Q: A lone phenylalanine sits among the aliphatic and charged side chains of a helix in bacterial ribosome-binding factor A. How does a 94-residue minibinder meet that site?

Target: MPSKLRLTKIGDRFRQELSEMLVKQEIHDPRLFGVTITEVKVDRELAFASIYVSALEGNTRSKEILKGFESASSFIRKILSERIELRSFPRLRFFWDPTPERVDRIEKLFSQIQQQESDEKPTAESNKENKIDE

Starting binder: GPLSREEAIEELLELLADLFDDDPAFQSHFSPELVEALRRIFREMLRRFRRDPNFEFDAYARERRLGFPRRPSWATRLLRRAFRVLARARRRRQ

A: Binder helices 1 and 5 lie along the target's V103, I106, F110 and I113, with salt bridges at either end. All structures and binding effects here are computed, not measured. Mutations are always in the binder, and residues numbered above 94 are the target's.

Q: Does L3->S/L15->R/R92->E strengthen the binder's hold?

A: No, predicted binding stays roughly where it was. Loop residue 3 loses its backbone hydrogen bond to Q112, and position 92 its salt bridge to E120. R15 still lies against R105 and I106, and the pose shifts, perhaps compensating. The start remains the baseline.

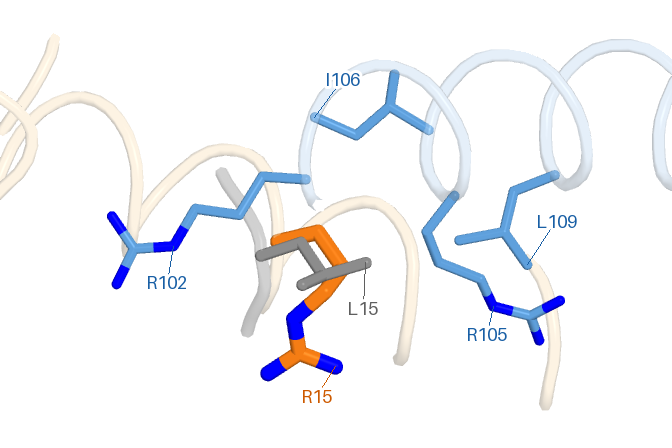
L15->R beside target R102, R105, I106 and L109, with the old side chain gray, the new one orange and target residues blue. Throughout, dashed lines are the polar contacts of just the one model drawn; some don't hold up in repeat predictions, and the text doesn't count them.

Q: Does A8->T/L19->E/A82->L hurt or help?

A: It hurts predicted binding badly, leaving no reliable pose. A8 rested against I113, L19 against R102 and I106, and A82 against F110. Burying a charge or crowding F110 could each be responsible.

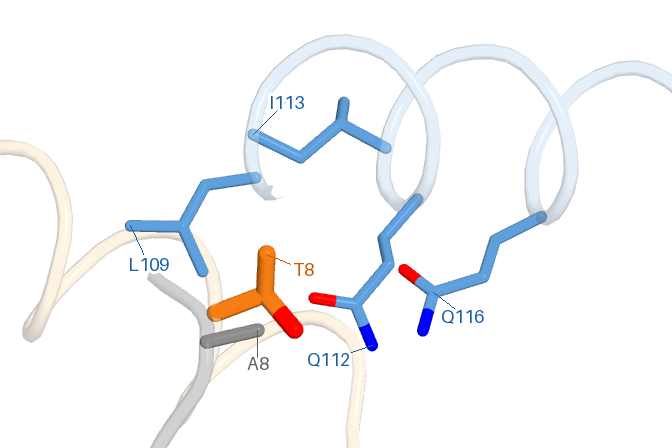
A8->T near target L109, Q112, I113 and Q116.

Q: What is the net effect of D23->G/L78->A/R80->Q?

A: Essentially none is predicted. G23 gives up the hydrogen bond to T99 and salt bridge to R102, A78 withdraws from V103 and F110, and position 80 stays outside the interface. New contacts, including binder L16 with I106, may offset the losses.

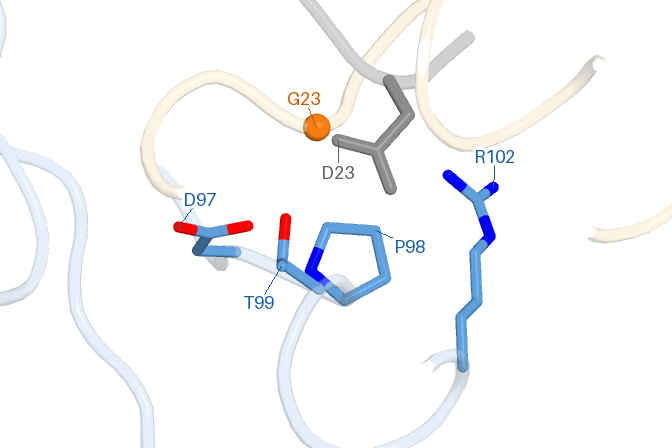
D23->G near target D97, P98, T99 and R102.

Q: Before I order A8->Q/D18->A/A25->V, does it hurt binding?

A: No, it is predicted to help, and this mutant becomes the baseline. Q8 reaches L109 and Q112 as well as I113, A18 settles against R102, and V25 in helix 2 meets target Y52 and D97. Broader packing plausibly explains the gain, though no single mutation can be credited.

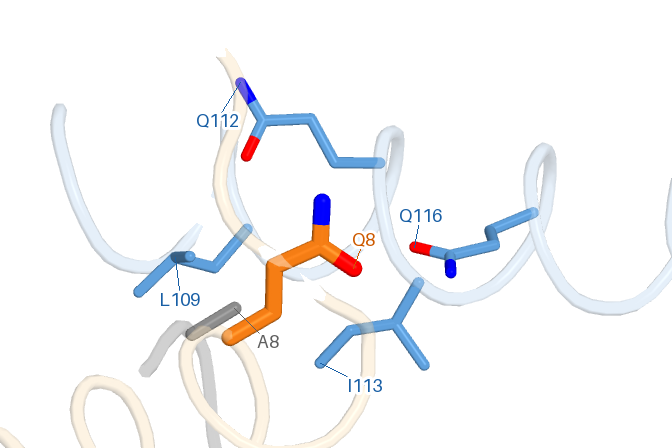
A8->Q near target L109, Q112, I113 and Q116.

Q: Does L15->E/A18->L tighten the grip?

A: No, modelled binding gets weaker. E15 gains a salt bridge to R102 and L18 keeps touching that arginine, but binder Q8 loses L109 and binder E11 its packing with R105. A carboxylate beside I106 may cost more than the bridge returns.

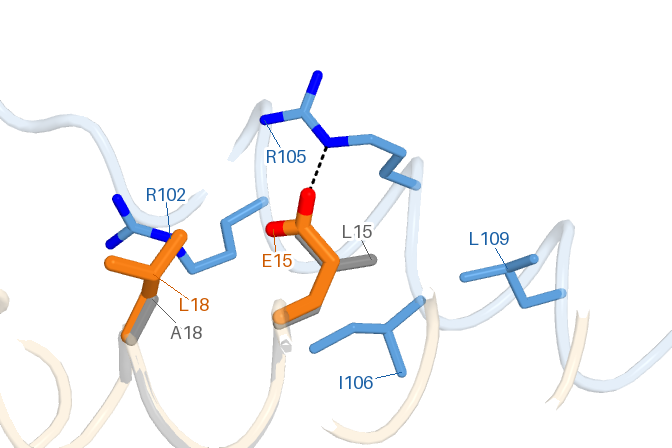
L15->E/A18->L near target R102, R105, I106 and L109, with the old binder overlaid on the new pose.

Q: Say whether R5->E/D23->A hurts or helps.

A: It helps in the prediction and becomes the baseline. Position 5 in helix 1 trades its E120 salt bridge for contact with Q116. Loop residue A23 keeps P98, shedding the bonds to T99 and R102 but also a like charge beside D97. Relieved repulsion may contribute, although the G23 mutant also removed that charge without a net gain.

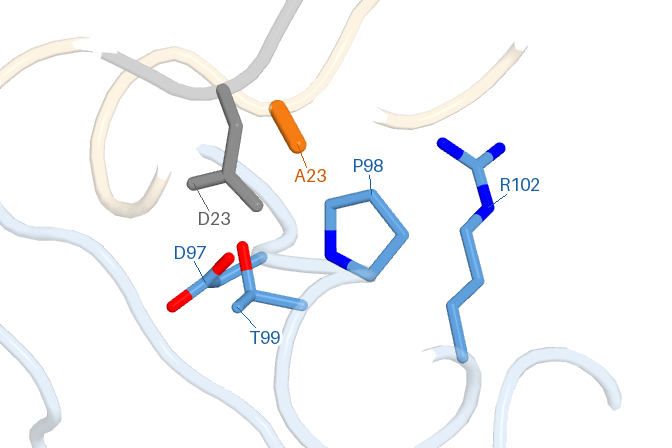
D23->A near target D97, P98, T99 and R102.

Q: What does L12->M/D22->W/W74->I do overall?

A: It brings a large predicted loss. M12 moves from I106 toward I113, W22 replaces the R102 salt bridge with packing, and I74 in helix 5 no longer reaches V103. Any of these could contribute.

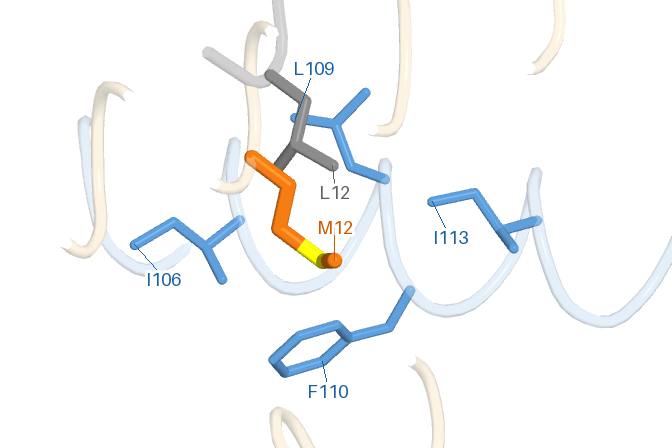
L12->M among target I106, L109, F110 and I113.

Q: Would E5->R/R81->K cost any binding?

A: No, it is computed to be essentially neutral, so the baseline stands. R5 regains the E120 salt bridge, while K81 stays against F110 but loses the hydrogen bond to Q114. These effects may be small or may cancel.

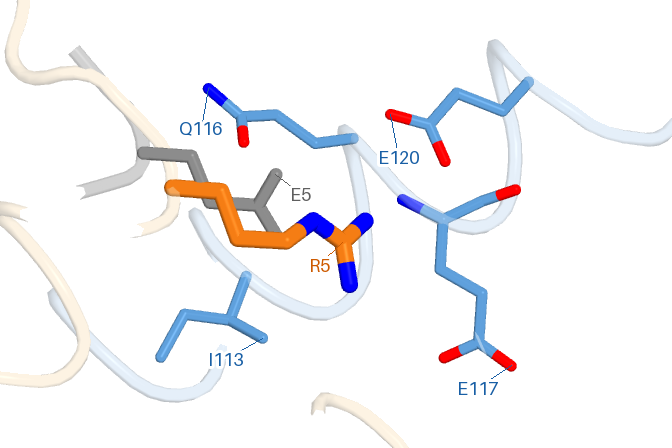
E5->R near target I113, Q116, E117 and E120.

Q: Does I9->V/R77->L/V85->A strengthen binding?

A: No, the prediction hardly moves. Position 9 still only grazes I113, and 77 has no lasting target contact. A85 keeps F110 while releasing I113 and Q114, suggesting those contacts are dispensable here.

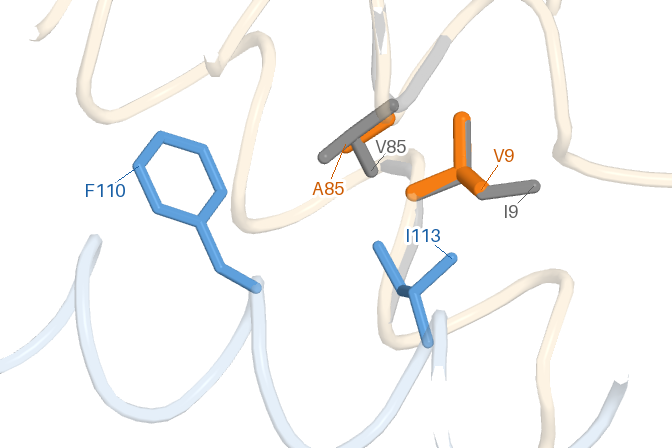
V85->A/I9->V near target F110 and I113, with the old binder overlaid on the new pose.

Q: Is A82->K/R88->K a help or a hindrance?

A: A severe hindrance in the model, with no dependable pose. A82 sat against F110, where a long, charged lysine probably fits poorly. R88's salt bridges to E117 and E129 are also at stake, so the cause stays uncertain.

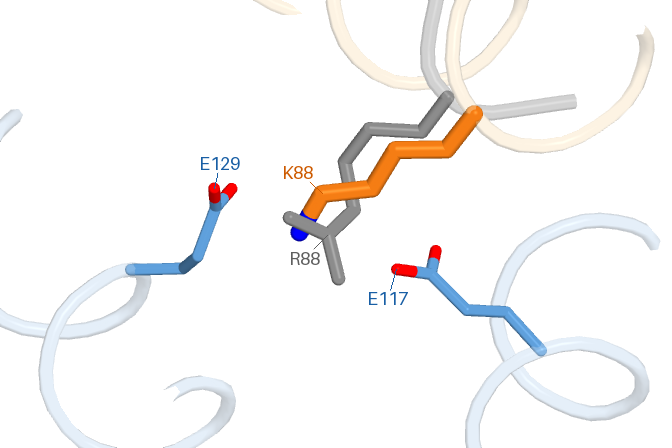
R88->K near target E117 and E129, with the mutant overlaid on the earlier pose.

Q: What is the net result of A18->D/S28->A?

A: A net loss in predicted binding. D18 keeps alanine's packing and backbone hydrogen bond with R102, and position 28 still only brushes target K41. Those contacts don't explain it, though the direction agrees with the earlier gain involving D18->A.

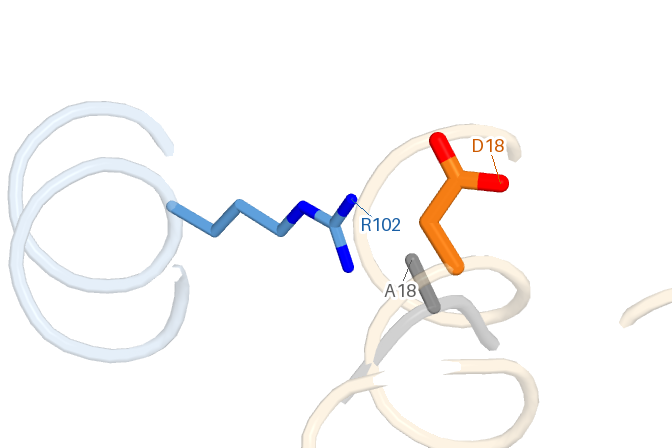
A18->D beside target R102.

Q: Before E5->R/I9->L/L12->M goes on the order sheet, does binding suffer?

A: No, it is expected to stay about level. R5 pairs with E117 and E120, L9 reaches I113, and M12 again trades I106 for I113. Methionine is tolerated in this company, which casts suspicion on D22->W or W74->I in the earlier loss. The baseline is unchanged.

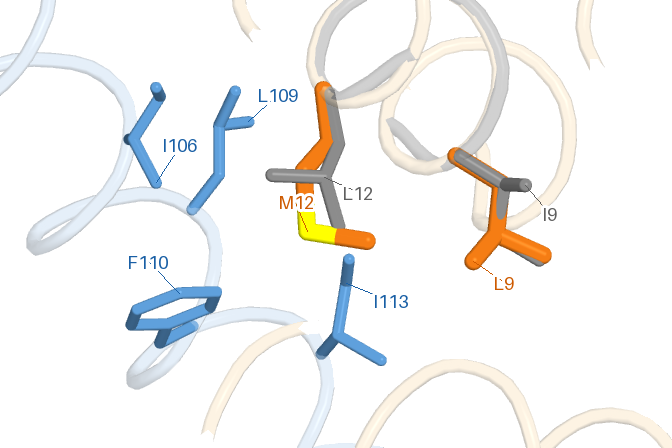
L12->M/I9->L among target I106, L109, F110 and I113, with the old binder overlaid on the new pose.

Q: Does L19->V/F26->E/R81->H improve the hold?

A: No, predicted binding is far weaker and the binder cannot be placed reliably. L19 spanned T99, R102 and I106, F26 leaned on T99, and R81 engaged F110 and Q114. Smaller or more polar replacements may undo that packing.

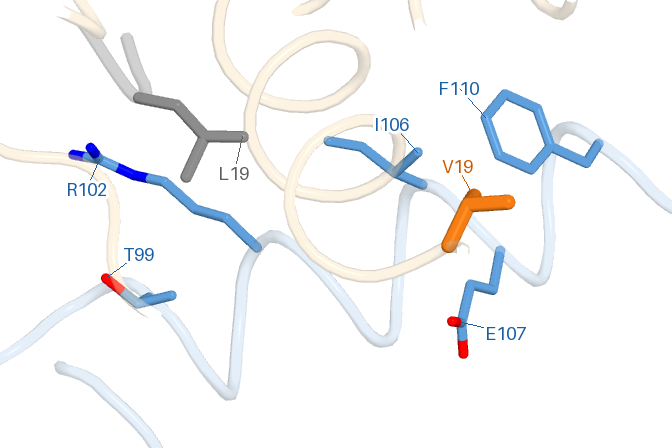
L19->V near target T99, R102 and I106, with the mutant overlaid on the earlier pose.

Q: Does L3->E/I9->V help or hurt?

A: Neither, by the prediction. Position 3 loses only a glancing contact with R105, and V9 stays at the fringe of I113. Both look peripheral.

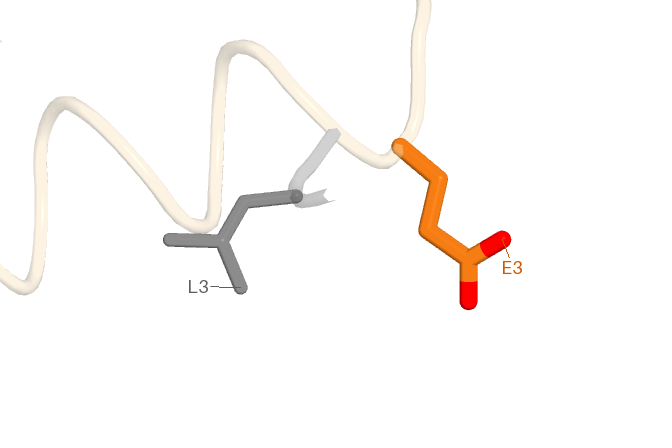
L3->E, with the old binder overlaid on the new pose and no target residue close enough to draw.

Q: Where does L16->A/L19->M leave binding?

A: At a large predicted loss, without a trustworthy pose. Both helix 1 leucines touched I106, so changing them together may disrupt that packing or the binder's own core.

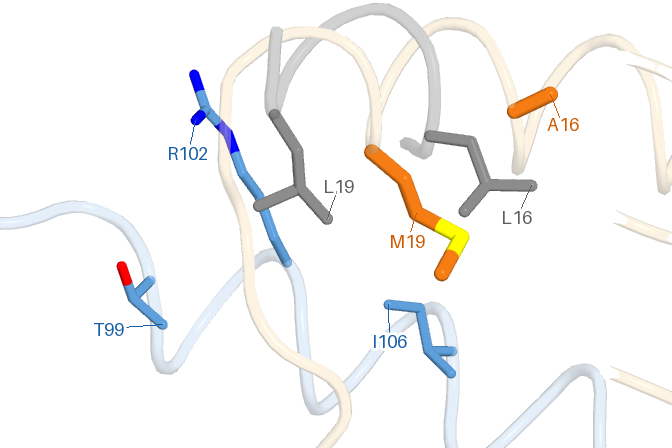
L19->M/L16->A near target T99, R102 and I106.

Q: If I order L79->A/R90->L, should I expect weaker binding?

A: No, predicted binding improves, and this becomes the baseline. Neither helix 5 position has a lasting target contact before or after, so the contacts don't explain the gain.

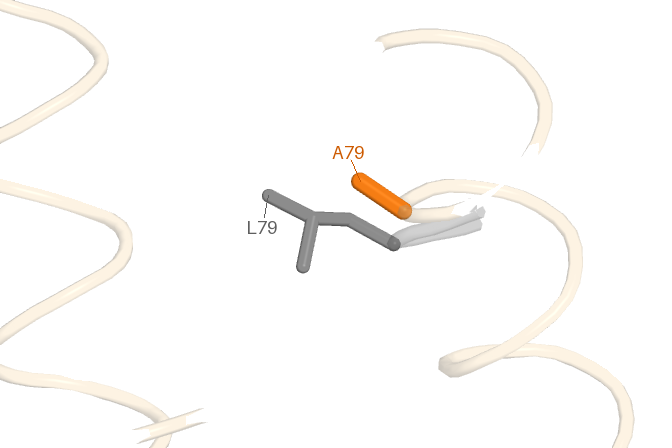
L79->A, with no target residue close enough to draw.

Q: Does E11->I/R88->Y make the binder hold more firmly?

A: No, modelled binding falls sharply and no credible pose emerges. E11 formed a salt bridge with R105, and R88 with E117. Neither replacement is charged, so losing one or both pairings is a plausible cause.

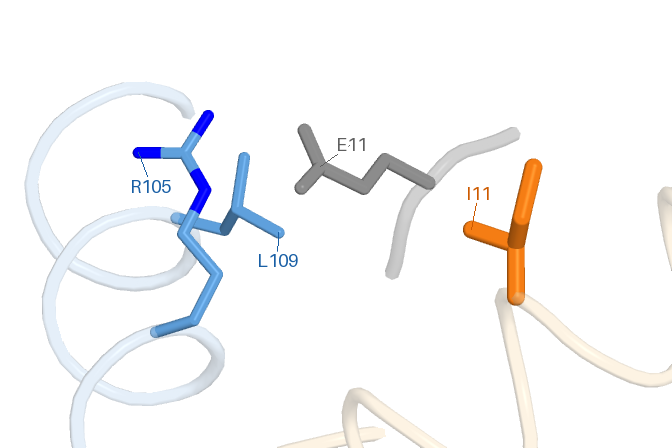
E11->I near target R105 and L109, with the mutant overlaid on the earlier pose.

Q: Say whether L12->K/F26->N helps or hurts.

A: It hurts greatly in the prediction, leaving the pose unresolved. L12 nestled between I106 and F110, probably a poor place for a charge, while F26 covered T99 with a ring that asparagine lacks.

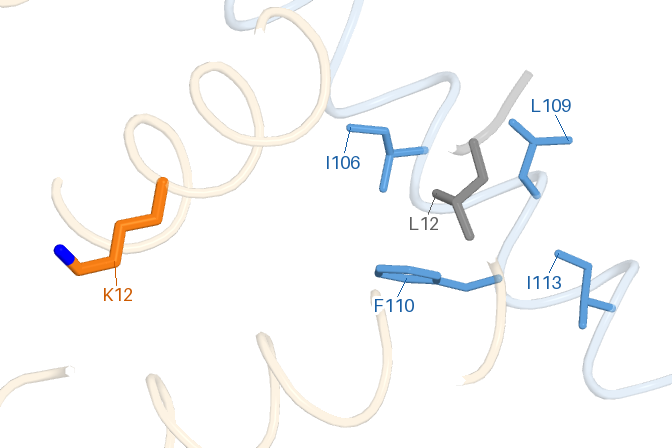
L12->K among target I106, L109, F110 and I113, with the mutant overlaid on the earlier pose.

Q: Which design comes out best?

A: The one carrying R5->E/A8->Q/D18->A/D23->A/A25->V/L79->A/R90->L, which is predicted to bind far better than the start.

Final binder: GPLSEEEQIEELLELLAALFDDAPVFQSHFSPELVEALRRIFREMLRRFRRDPNFEFDAYARERRLGFPRRPSWATRLARRAFRVLARALRRRQ

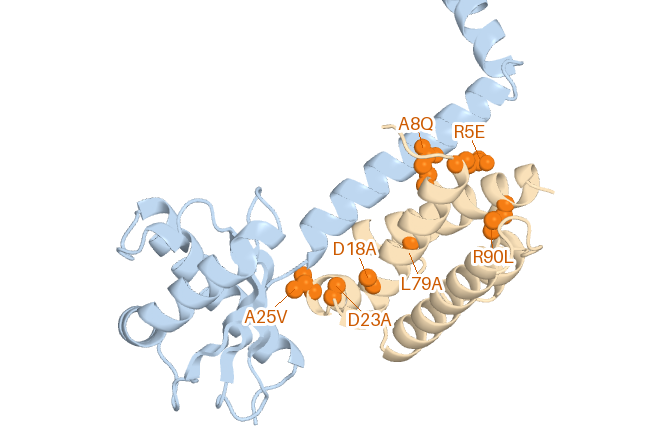
The final complex, with the target pale blue, the binder pale orange and side chains that differ from the start as orange spheres.

Q: What does this target want from a binder?

A: The predictions favor nonpolar cover along its helix: binder L12, L16 and L19 around I106, a small A82 against F110, W74 on V103 and F26 on T99. Around that, they favor keeping complementary charges, with binder E11 facing R105, D22 facing R102 and R88 facing E117. The binder's Q8, A18, A23 and V25 accompany gains, while positions 3 and 9 tolerate change.

They disfavor mutants that put charge at binder positions 12, 19, 26 or 82, add bulk at 82, or return aspartate to 18. Because every mutant combines mutations, each of these preferences remains an inference.